# Mutations in a Minibinder Facing a DUF2249 Domain

The target is a DUF2249 domain-containing protein from Pseudomonadota. Its binding site poses a mixed chemical problem. Met16, Leu20, Pro42, Leu43 and Met46 offer a greasy surface, while Glu17, Asp21, Arg38 and Arg49 place charges around it. A binder must cover the first without leaving the second poorly matched.

Target sequence, DUF2249 domain: MDRTLDVSALPAPEPMERILDALADLPPGDRLCVLHRREPYPLYDMLRRMGYRWEISSEDDRYRILISPVPKQQRPISRIRQQGVSRF

The binder is a 69-residue helical minibinder. In the starting design, Phe68 on helix 4 covers much of the greasy surface, helix 3 lies alongside with Tyr39, Met41, Met42 and Met45, and Arg34 and Phe35 in a loop face the target's Leu20 and Asp21.

Starting binder sequence: NEEEEEENVSREEAKRRLLEFIDYLRERARKSGRFAIAYDMMIEMLEEAIKSASPKEMIKILRDFKDFM

Backbone model:
């Protein structure tokens, strides 16, 4: 299911913080559609590091970023060490 | 300066502007611990820009960060 979050009228730093909270609360299988006033270039590197993919388009003077988790088949085959790295 | 022209800003001025924004991010991180990792990641990106980017690139990067937040 797609969940829409419109941050296009919010003052800094609410757009960033709202996006991060929504991603943390995103149910498995859902996608997050963000509407932002500006193209959020720093977000892309953050999403990549967190294991998300994204698609961007621009409509009605806003940017739409559709965010979803990267499927396991597109990730490198992991070893046991990699599965526990982030907990240390 | 008539406007924010990326090509006309000196390295010293570009660096000063990035450092001011880094100070702002540090204050935000201290006040909002739940996002501290995200603010720290942004600070690292800006510090790398100070070390390796041209003045023009620094100003563009700063604008991109301000636009994102």
């Amino acid at each position: 299911m797609d969940r829409t979050l419109d941050v296009s009228a919010l003052p800094a730093p609410e757009p960033m913080e709202r996006i991060l909270d929504a991603l943390a609360d995103l149910p498995p299988g859902d996608r997050l559609c963000v509407l932002h006033r500006r193209e959020p270039y720093p977000l892309y590197d953050m999403l990549r590091r967190m294991g998300y993919r994204w698609e961007i388009s621009s409509e009605d003077d806003r940017y739409r970023i559709l965010i979803s988790p990267v499927p396991k088949q597109q990730r490198p085959i992991s070893r046991i060490r990699q599965q526990g790295v982030s907990r240390f | 300066n008539e406007e924010e022209e990326e090509e006309n800003v000196s390295r010293e001025e570009a660096k000063r502007r990035l450092l001011e924004f880094i100070d702002y991010l540090r204050e935000r991180a201290r006040k909002s611990g739940r996002f501290a990792i995200a603010y720290d990641m942004m600070i690292e990106m800006l510090e790398e820009a100070i070390k390796s980017a041209s003045p023009k690139e620094m100003i563009k990067i700063l604008r991109d960060f301000k636009d994102f937040m």

Both the structures and the effects described here are computed by a structure prediction model, not measured, and real binding may differ. Each variant is compared with the running best, which at first is the starting design.

1. If you make Phe35Tyr + Lys51Arg in this binder, binding to the target is predicted to go up, and the variant becomes the running best. Residue 35 sits in the loop before helix 3. Phe35 lies against the target's Glu17, Leu20 and Asp21; Tyr35 keeps all three contacts and adds a hydrogen bond to Asp21. The likely benefit is a polar group on an aromatic ring that still fits. Residue 51, on helix 3, has no steady target contact before or after, so its share is unknown.

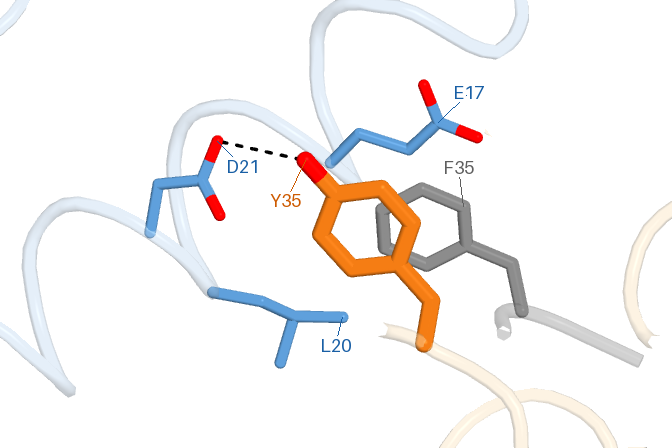
Close-up of Phe35Tyr, with the old side chain in gray, the new one in orange and the target's Glu17, Leu20 and Asp21 in blue. Dashes in these pictures mark polar contacts in a single prediction; some don't hold up in repeat predictions, and the text doesn't count them.

2. Looking at Asp64Ala + Phe65Asn, the predicted binding verdict is unfavorable, and the running best stays as it was. Both residues are on helix 4, against the target's Pro42. Ala64 only grazes that proline, whereas Asn65 still rests on it. Ala38 of the binder gains contact with the target's Met46. The shorter side chain at 64 may cost some contact, but the pair doesn't show which mutation matters more.

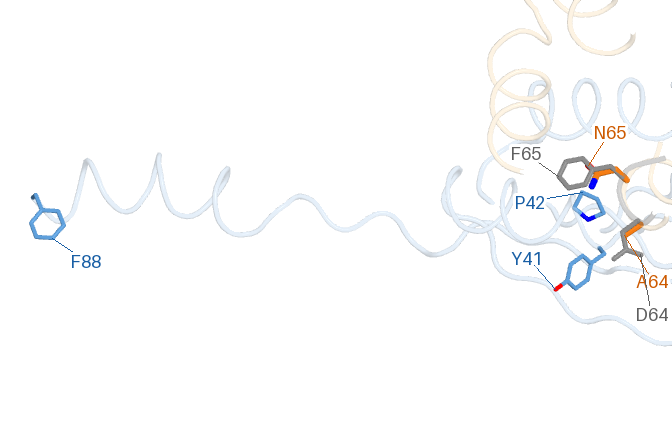
Close-up of Asp64Ala and Phe65Asn, with the target's Tyr41, Pro42 and Phe88.

3. Once the Met45Gln + Phe65His variant is considered, binding of the binder to the target is expected to increase relative to the running best, so both mutations are carried forward. On helix 3, Met45 touches the target's Pro42 and Asp45. Gln45 stays on Pro42 and its side chain hydrogen-bonds to that residue's backbone, something a polar amide can do and a greasy Met side chain is poorly suited to. His65, on helix 4, keeps the Pro42 contact that Phe65 had. Met69 also gains a backbone-to-backbone hydrogen bond with the target's Met16. The two mutations are not separated.

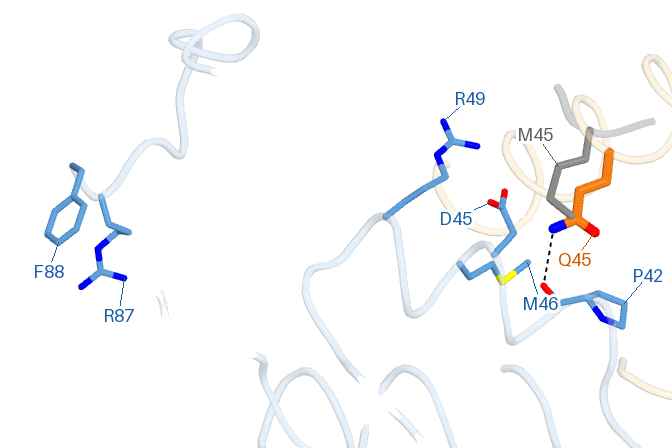
Close-up of Met45Gln, with the target's Pro42, Asp45, Met46, Arg49, Arg87 and Phe88.

4. Asp67Glu + Phe68Leu: the predicted call is worse, and the running best is kept. Near the end of helix 4, Phe68 spans the target's Met16, Pro40, Pro42, Leu43 and Met46. Leu68 loses Pro40 and Met46, though its backbone gains a hydrogen bond with that of Met16. Glu67 still lies on the target's Arg38, and its backbone bonds to His36. A smaller side chain without a ring probably covers less of the greasy surface, but Asp67Glu could contribute too.

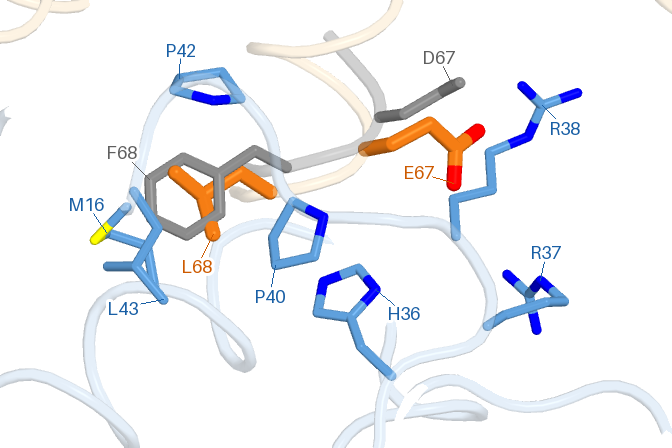
Close-up of Phe68Leu and Asp67Glu, with the target's Met16, His36, Arg37, Arg38, Pro40, Pro42 and Leu43.

5. Here Met42Asp + Met69Trp is predicted to lower binding by a large margin, leaving the running best in place. Met42, on helix 3, sits against the target's Met16 and Met46. Met69, at the chain's end, touches Pro13 and shares a backbone hydrogen bond with Met16. The variant's placement is too uncertain for its new contacts to be read. A negative charge facing two methionines is a plausible problem, but the effect of Trp69 can't be told apart.

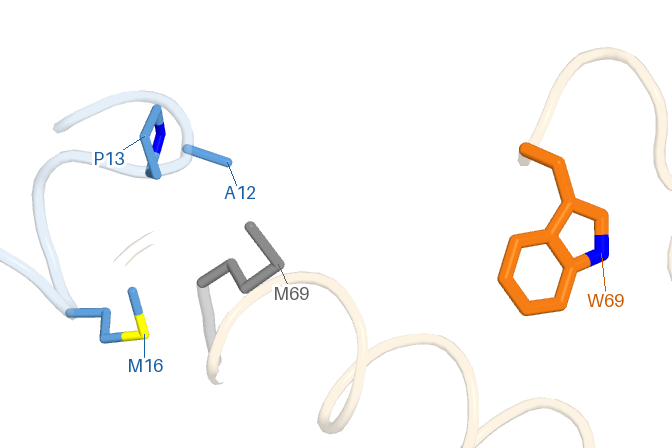
Met69Trp laid onto the earlier design's pose, beside the target's Ala12, Pro13 and Met16.

6. Tyr39Phe + Phe68His was evaluated for its predicted effect on binding to the target, and the call is strongly unfavorable; the running best is unchanged. Tyr39, on helix 3, rests on the target's Met16, while Phe39 makes only marginal contact with Glu17. His68 leaves the greasy surface for Arg38 and Tyr41, and its side chain hydrogen-bonds to the backbone of Glu39. The whole binder shifts, and Gln45 loses both its contact and its hydrogen bond at Pro42, while Met69 moves onto that proline. The more polar His may suit the greasy surface less well than Phe.

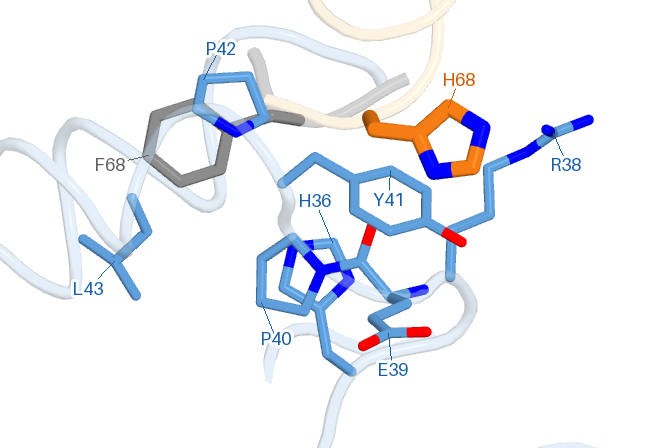
Close-up of Phe68His, with the target's His36, Arg38, Glu39, Pro40, Tyr41, Pro42 and Leu43.

7. If you make Tyr35Lys + Met41Glu in this binder, binding to the target is predicted to go down sharply, and the running best stands. Lys35 forms a salt bridge with the target's Asp21 but no longer touches Glu17. On helix 3, Met41 contacts Met46 and Arg49; Glu41 keeps only Met46. The binder's Glu44 also loses its salt bridge with Arg49, and Gln45 loses its packing on Pro42. The new salt bridge evidently doesn't offset the combined losses, whose separate weights are unknown.

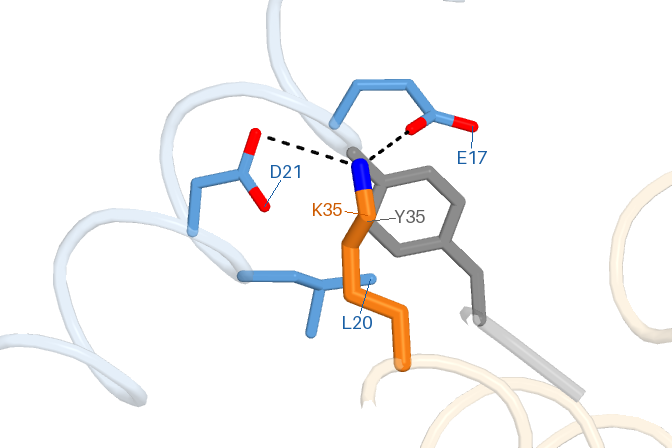
Close-up of Tyr35Lys, with the target's Glu17, Leu20 and Asp21.

8. Looking at Gln45Met + Met69Val, the predicted binding verdict is heavily unfavorable, so neither mutation is kept. Met45 returns to the starting residue, losing Pro42 and its hydrogen bond and touching Asp45 instead. Val69 reaches Met16 but gives up Pro13 and the backbone bond to Met16. Met42 also loses contact with Met46. Val is shorter than Met, which may explain the lost Pro13 contact.

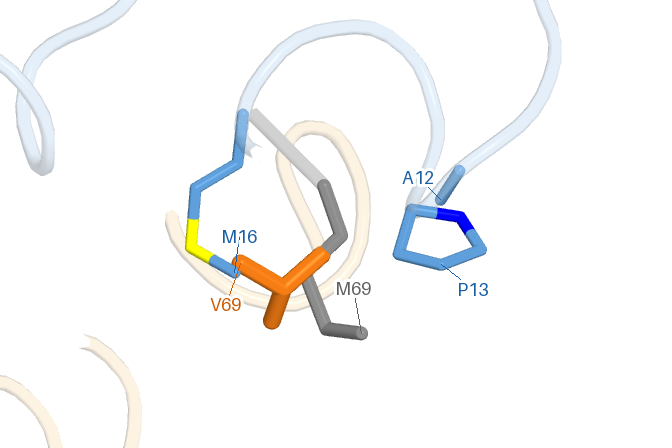
Close-up of Met69Val, with the target's Ala12, Pro13 and Met16.

9. Once the Ala38Val + Phe68Trp variant is considered, binding of the binder to the target is expected to decrease greatly relative to the running best, which remains in place. Val38, on helix 3, touches the target's Met16, Leu20 and Met46, where Ala38 touches only Leu20. Trp68 gains Ile19, His36, Arg38 and Glu39, with side-chain hydrogen bonds to the backbone of Arg38 and Glu39, but loses Leu43 and Met46. Elsewhere, Tyr39 leaves Met16, Gln45 leaves Pro42, and Met69 loses its backbone bond. More contacts at the mutated positions don't secure a better prediction; the added bulk may disturb the neighbors.

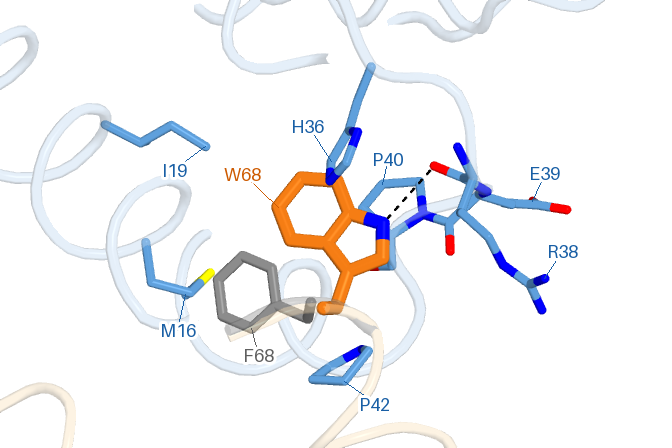
Close-up of Phe68Trp, with the target's Met16, Ile19, His36, Arg38, Glu39, Pro40 and Pro42.

10. Gln45Met + Met69Ala: the predicted call is worse, and the running best holds. Met45 touches the target's Pro42 and Asp45 but lacks Gln45's hydrogen bond. Ala69 rests on Met16, without the Pro13 contact or the backbone bond. Phe68 gains Pro15 and Ile19. The short Ala side chain probably reaches less of the target than Met. With Gln45Met shared, Ala69 is predicted to cost less than Val69 did, a difference the contacts don't explain.

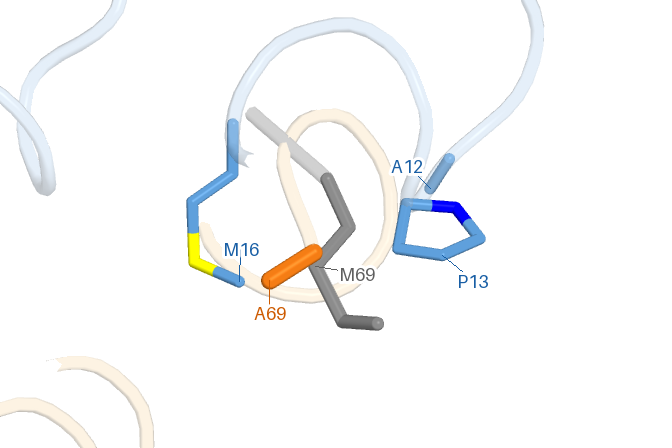
Close-up of Met69Ala, with the target's Ala12, Pro13 and Met16.

11. Here Gln45Leu + Phe68Tyr is predicted to lower binding substantially, and the running best is retained. Leu45 has no steady target contact, so both the packing and the hydrogen bond at Pro42 disappear. Tyr68 keeps Met16, Pro40 and Pro42 and adds His36, but loses Leu43 and Met46. Met69 again loses its backbone bond to Met16. Leu's side chain can't replace Gln's hydrogen bond, a likely part of the cost, though Phe68Tyr may add to it.

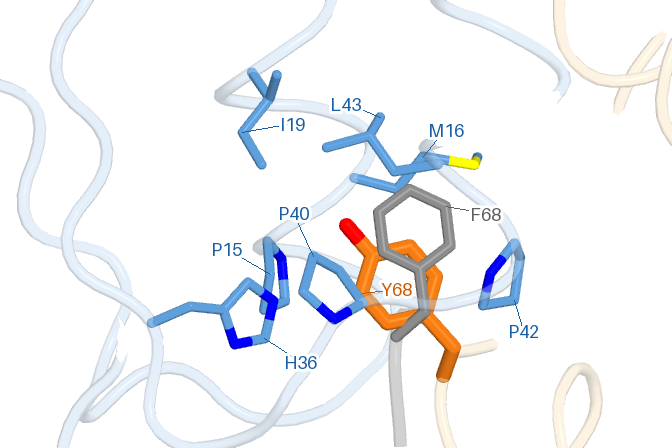
Close-up of Phe68Tyr, with the target's Pro15, Met16, Ile19, His36, Pro40, Pro42 and Leu43.

12. Tyr39Phe + Phe68Asn was evaluated for its predicted effect on binding to the target, and the call is very unfavorable; the running best doesn't move. The binder's placement is too uncertain to assign contacts to Phe39 or Asn68. Asn is small and polar, probably a poor substitute for Phe on a greasy surface. Tyr39Phe is again paired with a change at 68, so its own effect remains hidden.

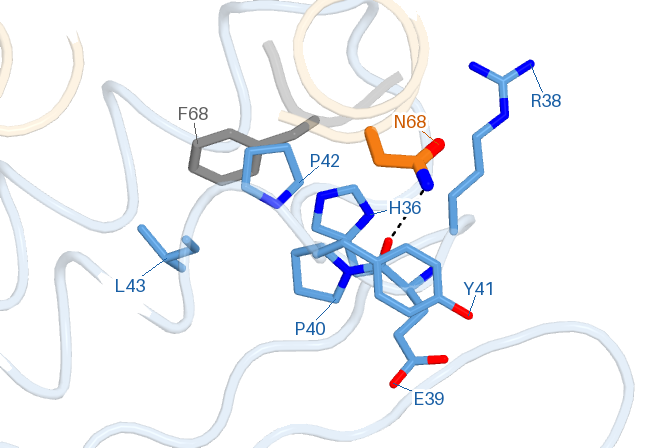
Close-up of Phe68Asn, with the target's His36, Arg38, Glu39, Pro40, Tyr41, Pro42 and Leu43.

13. If you make Asp40Tyr + Met69Ala in this binder, binding to the target is predicted to go down, and the running best persists. Residue 40, on helix 3, has no steady target contact as Asp or Tyr. Ala69 sits on Met16 but loses Pro13 and the backbone bond. New contacts appear from Ala38 to Met16, Arg63 to Arg38, and Phe68 to Pro15, without rescuing the prediction. Reduced reach at 69 is a reasonable partial explanation.

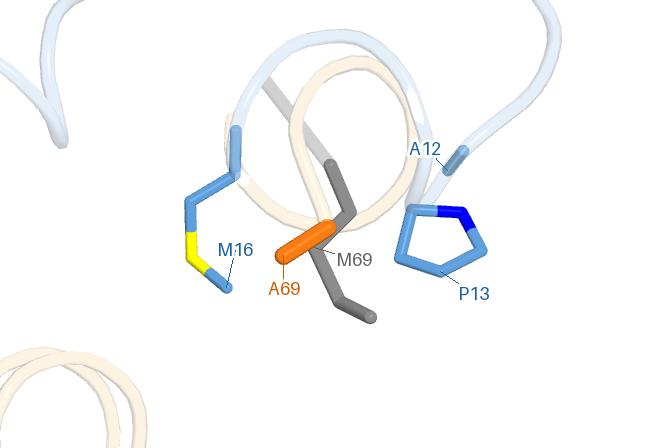
Close-up of Met69Ala in the variant with Asp40Tyr, with the target's Ala12, Pro13 and Met16.

14. Looking at Tyr35Phe + Asp64Ser, the predicted binding verdict is unfavorable, and Tyr35 and Asp64 stay. Phe35 retains Glu17, Leu20 and Asp21 but loses the hydrogen bond to Asp21, as expected when the polar hydroxyl is removed. Ser64 only brushes the target's Tyr41 and Pro42, where Asp64 rests on Tyr41. Either change could contribute.

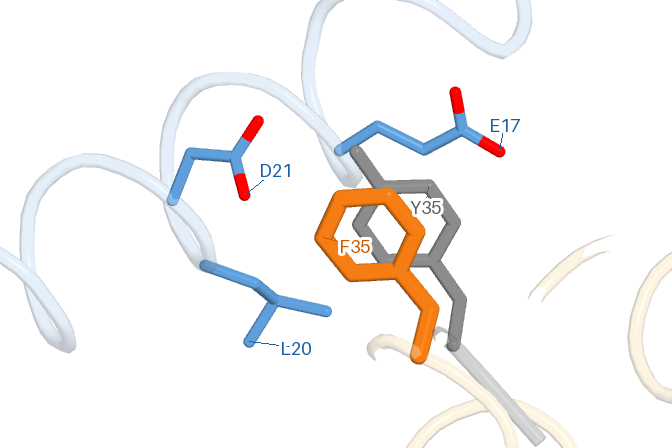
Close-up of Tyr35Phe, with the target's Glu17, Leu20 and Asp21.

15. Once the Tyr35His + Tyr39Ile variant is considered, binding of the binder to the target is expected to fall far below the running best, which is kept. His35 preserves the hydrogen bond to Asp21 and contact with Glu17 and Leu20, but no longer packs against Asp21. Ile39 has no steady target contact, so Met16 loses a partner. Gln45's packing on Pro42 and Met69's backbone bond go too. Ile lacks Tyr's aromatic ring and polar group, which may matter here, but the pair leaves this unproven.

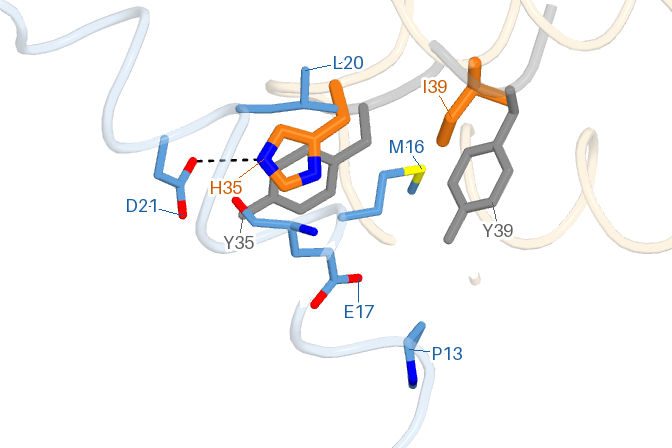
Close-up of Tyr35His and Tyr39Ile, with the target's Pro13, Met16, Glu17, Leu20 and Asp21.

16. Arg28Lys + Met42Leu: the predicted call is better, and this variant becomes the running best. On helix 2, Arg28 forms a salt bridge with the target's Glu17; Lys28 loses it and merely skims Pro13. On helix 3, Leu42 keeps both of Met42's contacts, Met16 and Met46. Leu preserves the greasy character of the position, but the listed contacts don't explain the gain.

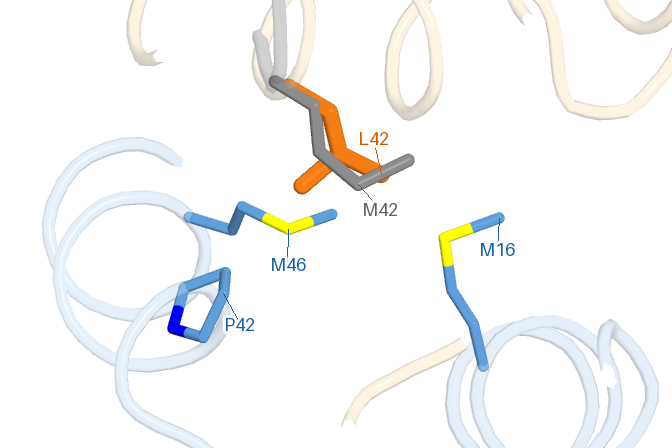
Close-up of Met42Leu, with the target's Met16, Pro42 and Met46.

17. Here Lys66Ile + Met69Ala is predicted to lower binding, and the running best is unchanged. Residue 66, on helix 4, has only a faint contact with the target's Ala12 as Lys or Ile. Ala69 again trades Pro13 and the backbone bond for Met16. Asp64 gains a salt bridge with Arg38, and Ala38 and Phe68 gain Met16 and Pro15, but Phe68's backbone loses its hydrogen bond to His36. The shorter side chain at 69 may again be part of the cost.

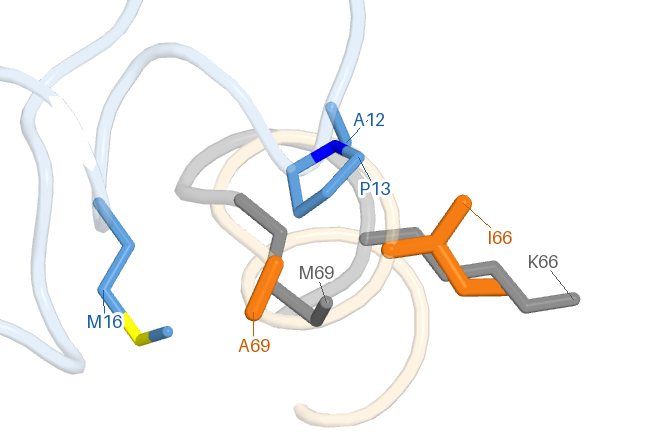
Close-up of Met69Ala and Lys66Ile, with the target's Ala12, Pro13 and Met16.

The overall best is the variant from paragraph 16, predicted to bind far better than the starting design. It carries Arg28Lys, Phe35Tyr, Met42Leu, Met45Gln, Lys51Arg and Phe65His.

Final binder sequence: NEEEEEENVSREEAKRRLLEFIDYLREKARKSGRYAIAYDMLIEQLEEAIRSASPKEMIKILRDHKDFM

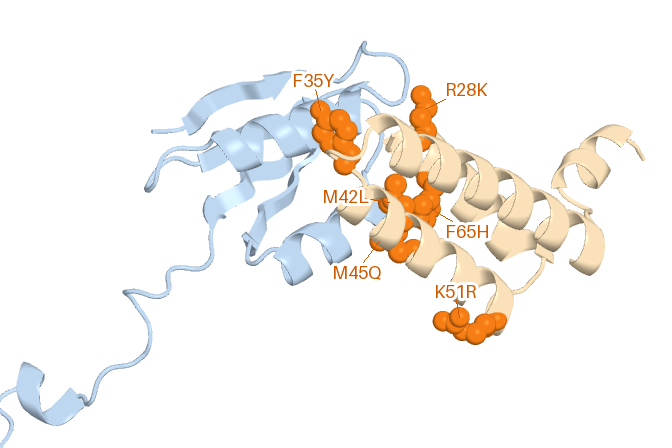
The whole final complex, with the target in pale blue, the binder in pale orange and the side chains that differ from the start as orange spheres.

What this target wants from a binder, as far as the predictions favor anything, is a greasy center with selected polar contacts around it. Position 68 calls for Phe across Met16, Pro40, Pro42, Leu43 and Met46: every variant with Leu, His, Trp, Tyr or Asn there is predicted to be worse, though always alongside another mutation. Position 42 favors a greasy side chain, with Leu in the best design, and Asp is best avoided. Position 35 favors Tyr, which combines ring contact with a hydrogen bond to Asp21; Phe, Lys and His all appear in weaker variants. Position 45 favors Gln, which can bond to Pro42's backbone as Met and Leu didn't.

Keeping Tyr39 near Met16 and Met69 near Pro13 is also the safer choice, since every variant that changes either is predicted to be worse, though none isolates the effect. Met41 deserves the same caution on thinner evidence. His65 is compatible with the best design, but its own benefit is unresolved. Around the rim, the final model pairs Arg34 with Asp21, Glu44 with Arg49, and Asp67 with Arg38, so matching the target's charges looks sensible. Avoid giving up greasy contact for one new polar bond, and don't judge a mutation by its contact list alone.